# Mutating an antibody against a SirA-like protein

Our target was a small SirA-like protein from Gammaproteobacteria. Its site combined a helix, the neighboring strands and the loop between them, and our binder was an antibody Fv. Every structure and outcome here was computed rather than measured, so each statement about binding is a prediction from a modeled interface.

The target: MIIAKTIDAKGLSCPLPLLKAKQGLHQIDAGECVEVLATDAGSVRDFHAFVALTAHVMVEFLEHQDHYRYVIQKA

The starting antibody: VH: EVQLVESGGGLIQPGGSLRLSCAASGFRFSLYPMSWVRQAPGKGLEWVSVIDIFGNAYYADSVKGRFTISRDNSKNTLYLQMSSLRAEDTAVYYCARTDFIRIEYWGQGTMVTVSS VL: DIQMTQSPFTLSASVGDRVTITCRASQSVSRRLNWYQQKPGKAPKLLIYAVNNLQSGVPSRFSGSESGTDFTLTISSLQPEDFATYYCQQQDLGRITFGQGTKVEIK

Modelled complex:
Amino acid sequence: MIIAKTIDAKGLSCPLPLLKAKQGLHQIDAGECVEVLATDAGSVRDFHAFVALTAHVMVEFLEHQDHYRYVIQKA
Amino acid sequence: EVQLVESGGGLIQPGGSLRLSCAASGFRFSLYPMSWVRQAPGKGLEWVSVIDIFGNAYYADSVKGRFTISRDNSKNTLYLQMSSLRAEDTAVYYCARTDFIRIEYWGQGTMVTVSS
Amino acid sequence: DIQMTQSPFTLSASVGDRVTITCRASQSVSRRLNWYQQKPGKAPKLLIYAVNNLQSGVPSRFSGSESGTDFTLTISSLQPEDFATYYCQQQDLGRITFGQGTKVEIK
């Protein structure tokens, strides 16, 4: 698992964490991952909808005390 | 501390109906998909159903059309309405918290026995 | 549907042994392959998620690996508390499938 890009989206409101994740995914190769850090709980809903509609795979999800961590592998 | 407590199990005749409940606490219930997983006596684990955070429900083929999963986010409660029960539905039913990747937390289970 | 076939069905080992349990998927599962431990009369417990990630609080003697559609759970030095049944599980496209289980019996 290679994290090719880390996106710090803490403090940003929906839909910005997802939009930045999409931009990051376009910039990397298939099989590589984007890491996204977010604080807005609405990001959980956005990422559920996103992975349901795409071939990309969520390979890590953690709810920390003060943020969420997502790792998405490009299909 | 994540807690999941199932209730509503019991003895029921074939063809009958039963409603299971799962009381959840210690996490933001509305942010997680929730599943029912069952285990017949002496047998392995069998997934039954999942309801996602949008309320969309998915079912194993063995229960489709007979079971309905639902959730009430205001009460932090997951439900399983079972109808047209058969002997092969006899099992311990676990409530489980699911996410994108895994089933991370499980309840202790409630026993459903379908027998004449 | 994706089928998960575990082997062996039953395994006997001594304390300190290295134990391996294999799970074969009938098709690719995109690394969403998890391992659970279940002791008699208890609910299952997550051990390893996404092939090789150790769940918080799980001892480091547990590890996971993959090769193609074959997945392996390893216990590097079996302890008395590791007597249990182990299940692999995949999670794909709203579907969840468990392997049939491997019972580990300690001496």

H: and L: mark the antibody's heavy and light chains, each numbered sequentially, and residues without a prefix belong to the target. The helix presented V44, R45, H48, A49 and V51, the loop ran from T54 to H56, and the strands offered V57 through F61, E63, Y68 and Q73. A script chose the mutations, and each variant was compared with the baseline, the best design up to that point.

## H:R28T, H:L31I and H:D99N

The predicted effect of H:R28T, H:L31I and H:D99N on affinity was beneficial. In CDR-H1, H:R28 had only grazed A41 and Y68, whereas threonine hydrogen-bonded to E63, a partner that H:Y32 gave up. H:I31 kept leucine's contact with V44 and also reached F61 and E63. In CDR-H3, H:N99 still lay against F61 and added a hydrogen bond to its backbone, something an amide can donate and a carboxylate cannot. Any of these might have helped, and all three entered the baseline.

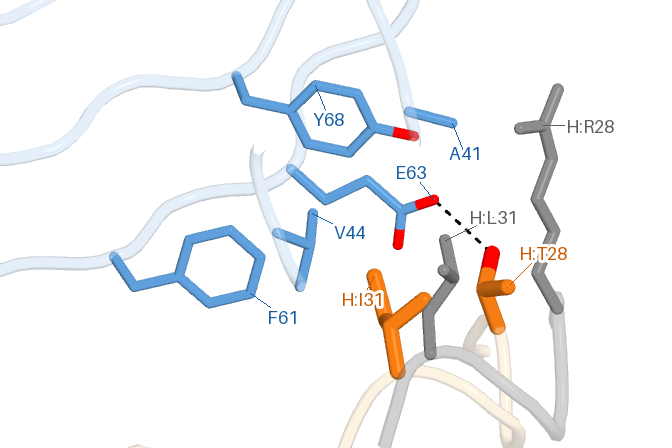
H:L31I and H:R28T near A41, V44, F61, E63 and Y68, with old side chains in gray, new ones in orange and target residues in blue. In every panel, a dashed line is a polar contact in that particular model; the discussion ignores those that don't recur across predictions.

## L:S30G and L:L93G

For L:S30G with L:L93G, predicted binding held steady. L:S30 in CDR-L1 had brushed A55 and V57, and glycine lost even that. Position L:93 in CDR-L3 made no lasting contact either way. Neither side chain seemed to contribute much, and the baseline stood.

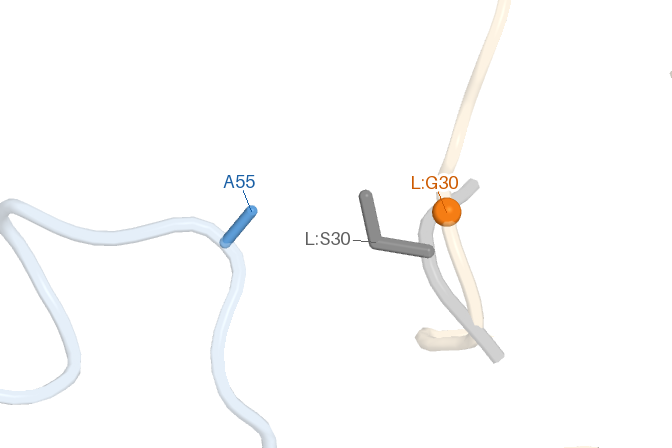
L:S30G beside A55.

## H:I53L, L:S30D, L:R32L and L:Y49L

It seemed from the model that the variant with H:I53L, L:S30D, L:R32L and L:Y49L bound far less strongly than the baseline. No reliable pose emerged, so we can only see what was given up. H:I53 in CDR-H2 had rested on V44, R45 and H48. L:R32 had hydrogen-bonded to the backbone of T54 and H56, and the framework residue L:Y49 to E60. Leucine's side chain can make neither kind of bond, but the blame could not be divided among the mutations. None was kept.

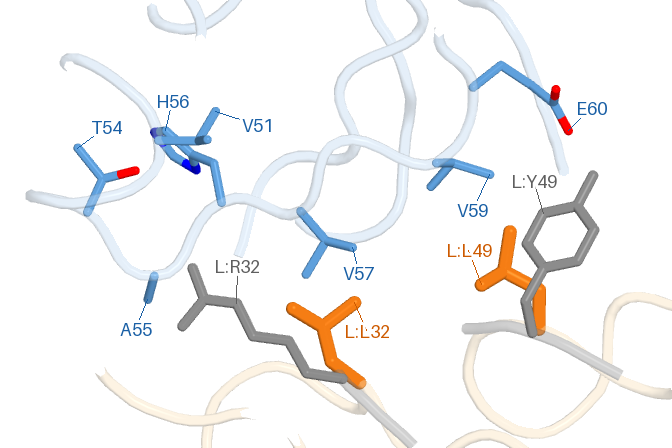
L:R32L and L:Y49L, laid onto the earlier design's pose, near V51, T54 through V57, V59 and E60.

## H:D52N, H:A57T, H:I103L and L:L93K

H:D52N, H:A57T, H:I103L and L:L93K were a probable improvement in predicted binding. Yet none of these positions, spread over CDR-H2, CDR-H3 and CDR-L3, touched the target consistently before or after, and H:I101 even lost its packing on V57. The contacts did not explain the gain. All four were carried forward.

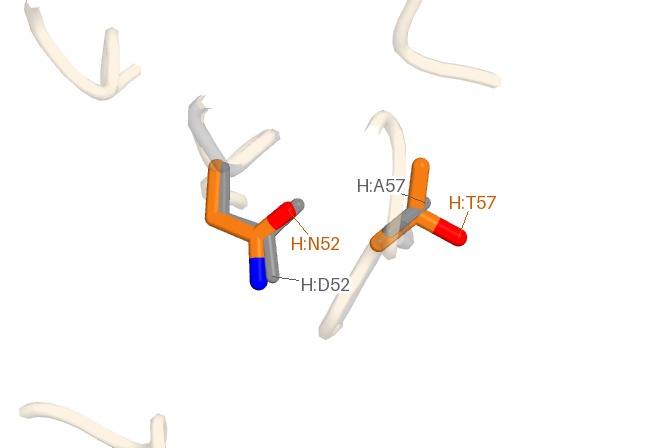
H:D52N and H:A57T, with no target residue close enough to be drawn.

## H:F54T and H:F100L

The computed effect of H:F54T with H:F100L on affinity was severely detrimental, and the model could not place the antibody with confidence. H:F54 had covered R45, H48 and A49 on the helix. H:F100 had spanned helix and strand, touching H48, V51, M58 and F61. Smaller side chains probably could not replace those broad rings, though we could not tell which loss mattered more. Both phenylalanines stayed.

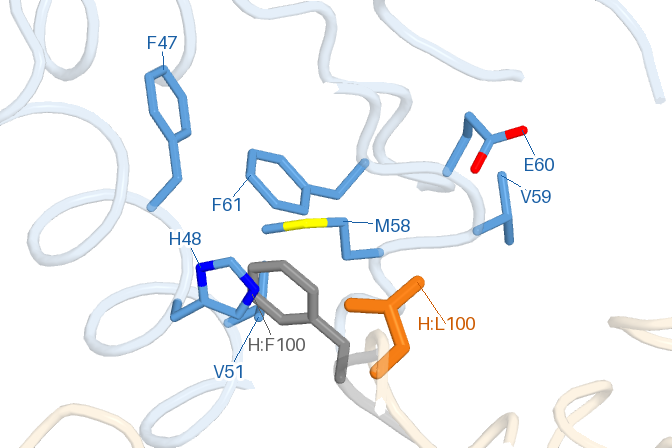
H:F100L among F47, H48, V51 and M58 through F61.

## H:R102Y, H:L103A, L:S30G and L:R31Y

For H:R102Y, H:L103A, L:S30G and L:R31Y, predicted binding was much lower. In CDR-H3, H:Y102 kept arginine's hydrogen bond to the V59 backbone but, being uncharged, lost the salt bridge with E60. L:Y31 still touched Q73, without the former hydrogen bond, while H:A103 and L:G30 made no stable contact. Elsewhere, H:P33 slipped off H48. The lost charge pair was one plausible cause, and the variant was dropped.

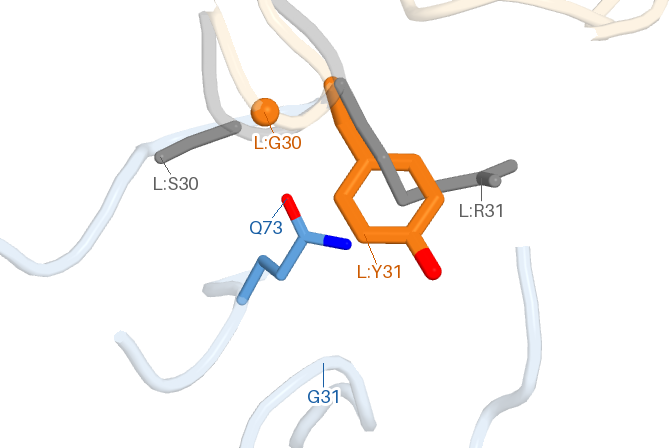
L:R31Y and L:S30G near the target's G31 and Q73, with the old binder laid onto the new pose.

## H:T28R and H:R102Y

The variant with H:T28R and H:R102Y appeared, in the model, to bind less strongly than the baseline. The restored H:R28 hydrogen-bonded to Y68 instead of E63. H:Y102 only skimmed V59, E60 and F61, losing both the salt bridge and the backbone bond. This again suggested that acidic E60 favored a positive partner, although H:T28R may have contributed. The baseline was unchanged.

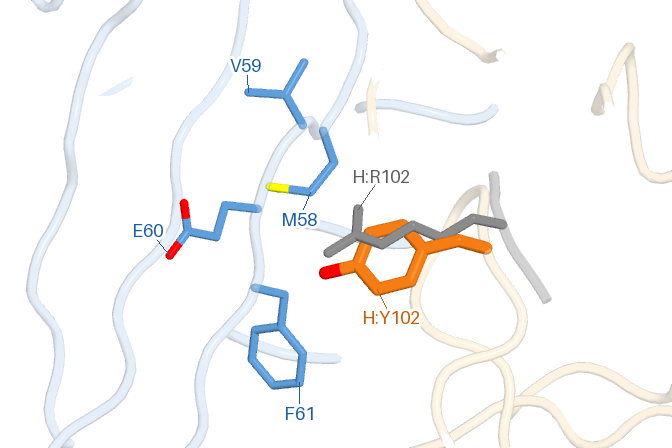
H:R102Y beside M58, V59, E60 and F61.

## H:I53L and H:F54Y

H:I53L with H:F54Y was a probable impairment of modeled binding. Leucine kept V44 and H48 but lost R45, while tyrosine kept R45 but lost H48 and A49. These look like conservative swaps, yet a shifted branch and an added hydroxyl together covered less of the helix. The fit there seemed sensitive to shape, and neither was retained.

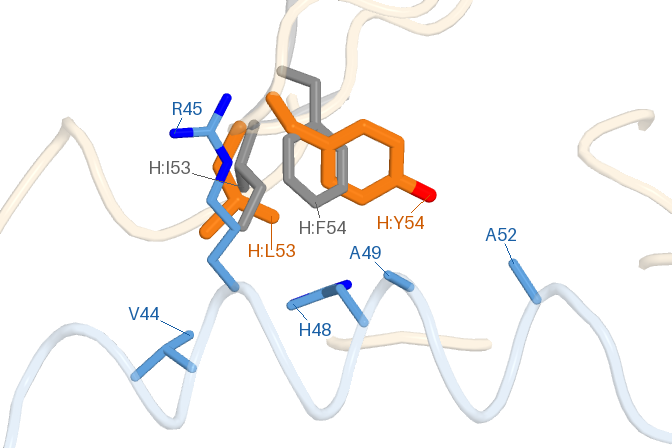
H:I53L and H:F54Y against V44, R45, H48, A49 and A52.

## H:T28R, H:N52D and L:S30G

The expected effect of H:T28R, H:N52D and L:S30G on affinity was detrimental. Here H:R28 replaced threonine's hydrogen bond with a salt bridge to E63 and also bonded to Y68. Neither H:D52 nor L:G30 engaged the target. The interface looked richer, so the contacts did not account for the decline; an extra salt bridge was no guarantee of a better prediction. We kept the baseline.

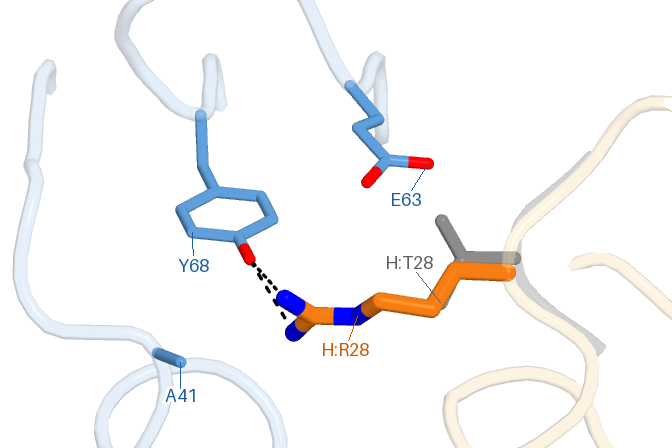
H:T28R near A41, E63 and Y68.

## L:R31A and L:Y49M

For L:R31A with L:Y49M, computed binding was about level. Alanine gave up the hydrogen bond to Q73, and methionine gave up tyrosine's contacts with E60 while staying on V59. Meanwhile, L:A50 settled against V59 and L:N53 against M1. Either those hydrogen bonds mattered little or the new packing compensated. The baseline remained.

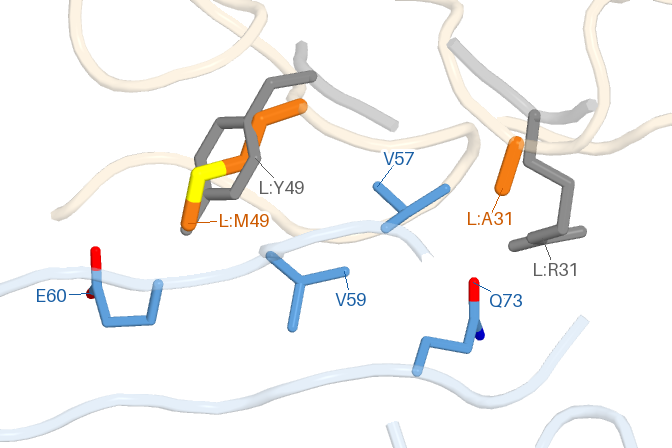
L:Y49M and L:R31A near V57, V59, E60 and Q73.

## H:F54Y and H:R102Y

The variant with H:F54Y and H:R102Y seemed, by prediction, to bind more weakly than the baseline. This time H:Y54 lay on R45 and H48 and hydrogen-bonded to the backbone of R45 and A49. H:Y102 again lost arginine's grip on V59 and E60. Whatever the new bonds offered, the pair came out behind and was discarded.

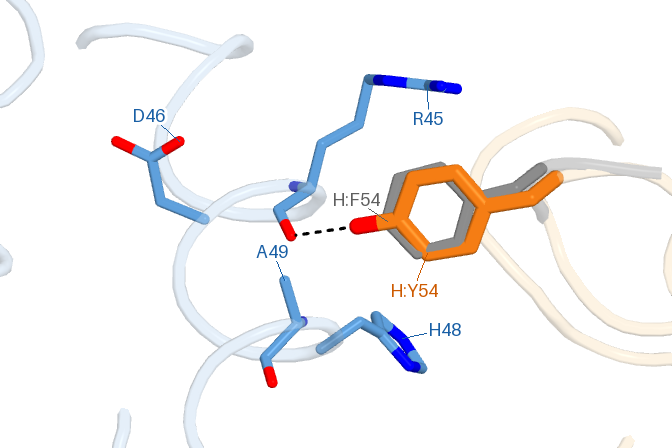
H:F54Y beside R45, D46, H48 and A49.

## H:I101L and L:R32L

H:I101L with L:R32L probably impaired binding, according to the model. Position H:101 was only lightly engaged, near V57, with either side chain. L:L32 packed on V57 but lost arginine's hydrogen bonds to the T54 and H56 backbone, and L:R31 let go of Q73. The target's loop may have needed a hydrogen-bond donor more than extra hydrophobic contact. Neither mutation was kept.

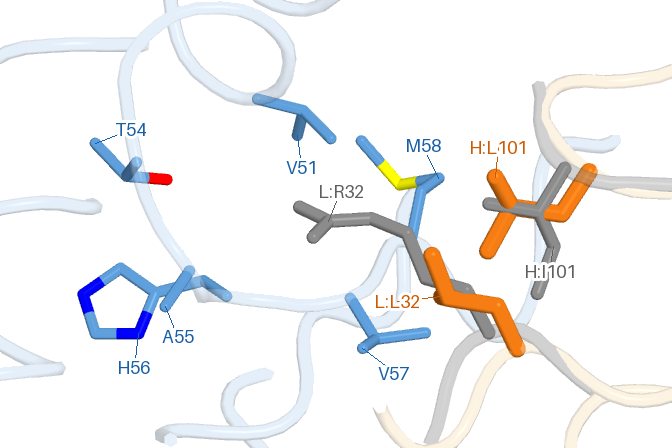
L:R32L and H:I101L near V51 and T54 through M58.

## L:R32K and L:Y49L

No effect on affinity was expected from L:R32K with L:Y49L. Lysine, also long and positive, hydrogen-bonded to the backbone of V51 and T54 and touched A55, which fitted the idea that this loop favored a donor. L:L49 held V59 and released E60, just as methionine had. With no predicted gain, the baseline stood.

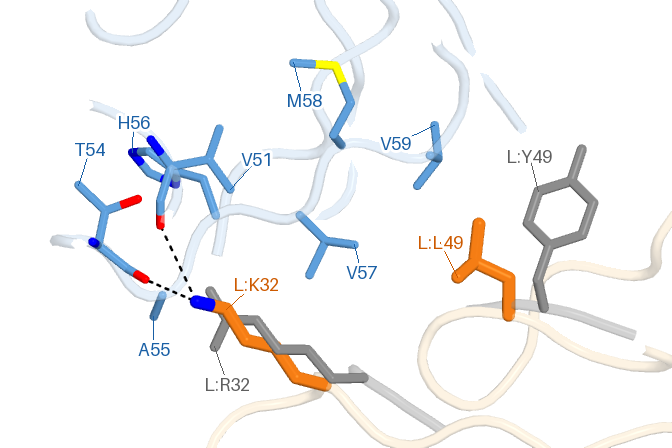
L:R32K and L:Y49L near V51 and T54 through V59.

## H:I53V and L:N53D

For H:I53V with L:N53D, predicted binding was lower. The shorter valine kept H48 and made a backbone hydrogen bond to R45, but no longer packed on V44 or R45. Position L:53 in CDR-L2 stayed at the fringe of M1 and V59, and L:Y49 lost V59. Thinner coverage of the helix was a plausible cause, though the added negative charge could not be excluded. The variant was set aside.

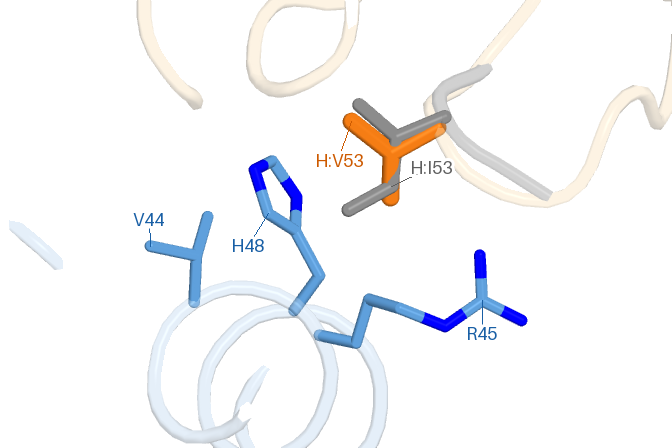
H:I53V against V44, R45 and H48.

## H:T98L and L:S30G

The variant with H:T98L and L:S30G appeared to bind more strongly than the baseline in the model. Position H:98 in CDR-H3 had no persistent target contact as threonine or leucine, and glycine again removed serine's faint touch on A55 and V57. Leucine might have supported the loop's shape, but the contacts offered no explanation. Both mutations were kept.

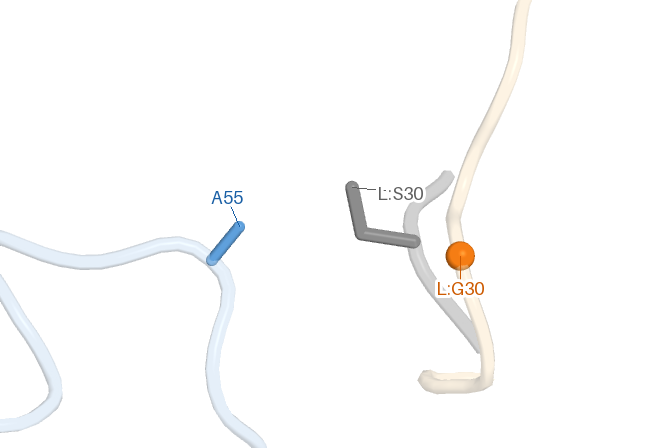
L:S30G next to A55.

## The resulting design and the target's preferences

That variant was the best overall, with a confidently modeled interface and predicted binding far better than at the start. It carried H:R28T, H:L31I, H:D52N, H:A57T, H:T98L, H:D99N, H:I103L, L:S30G and L:L93K.

Its sequence: VH: EVQLVESGGGLIQPGGSLRLSCAASGFTFSIYPMSWVRQAPGKGLEWVSVINIFGNTYYADSVKGRFTISRDNSKNTLYLQMSSLRAEDTAVYYCARLNFIRLEYWGQGTMVTVSS VL: DIQMTQSPFTLSASVGDRVTITCRASQSVGRRLNWYQQKPGKAPKLLIYAVNNLQSGVPSRFSGSESGTDFTLTISSLQPEDFATYYCQQQDKGRITFGQGTKVEIK

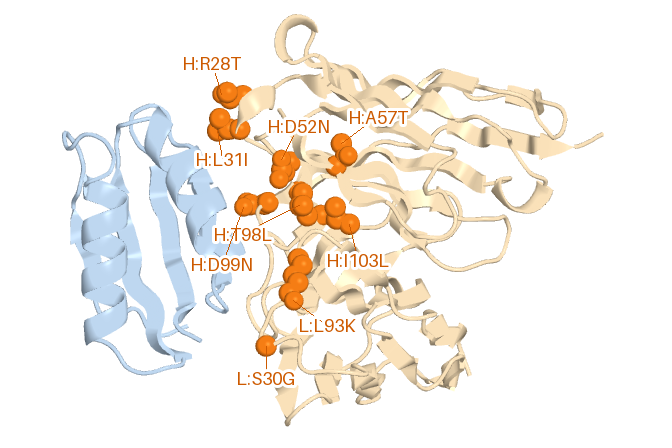
The whole final complex, with the target in pale blue, the binder in pale orange and side chains that differ from the start as orange spheres.

So what did this target want? Since mutations always came in groups, the answers are inferences. The predictions favored close hydrophobic cover of the helix, with isoleucine at H:53, phenylalanine at H:54, and phenylalanine at H:100 reaching across to M58 and F61. Along the strand, they favored arginine at H:102 for E60 and the V59 backbone, plus the combination of H:T28, H:I31 and H:N99 around F61 and E63. The loop near T54 seemed to suit a long, positive donor at L:32, either arginine or lysine.

There was more freedom at L:31, and at L:49 with hydrophobic side chains that still reached V59. The predictions argued against shrinking the phenylalanines together or reshaping H:53, and every variant with tyrosine at H:54 or H:102, leucine at L:32 or a return to arginine at H:28 fared worse. They also favored some changes with little or no target contact, so positions outside the interface were worth exploring too.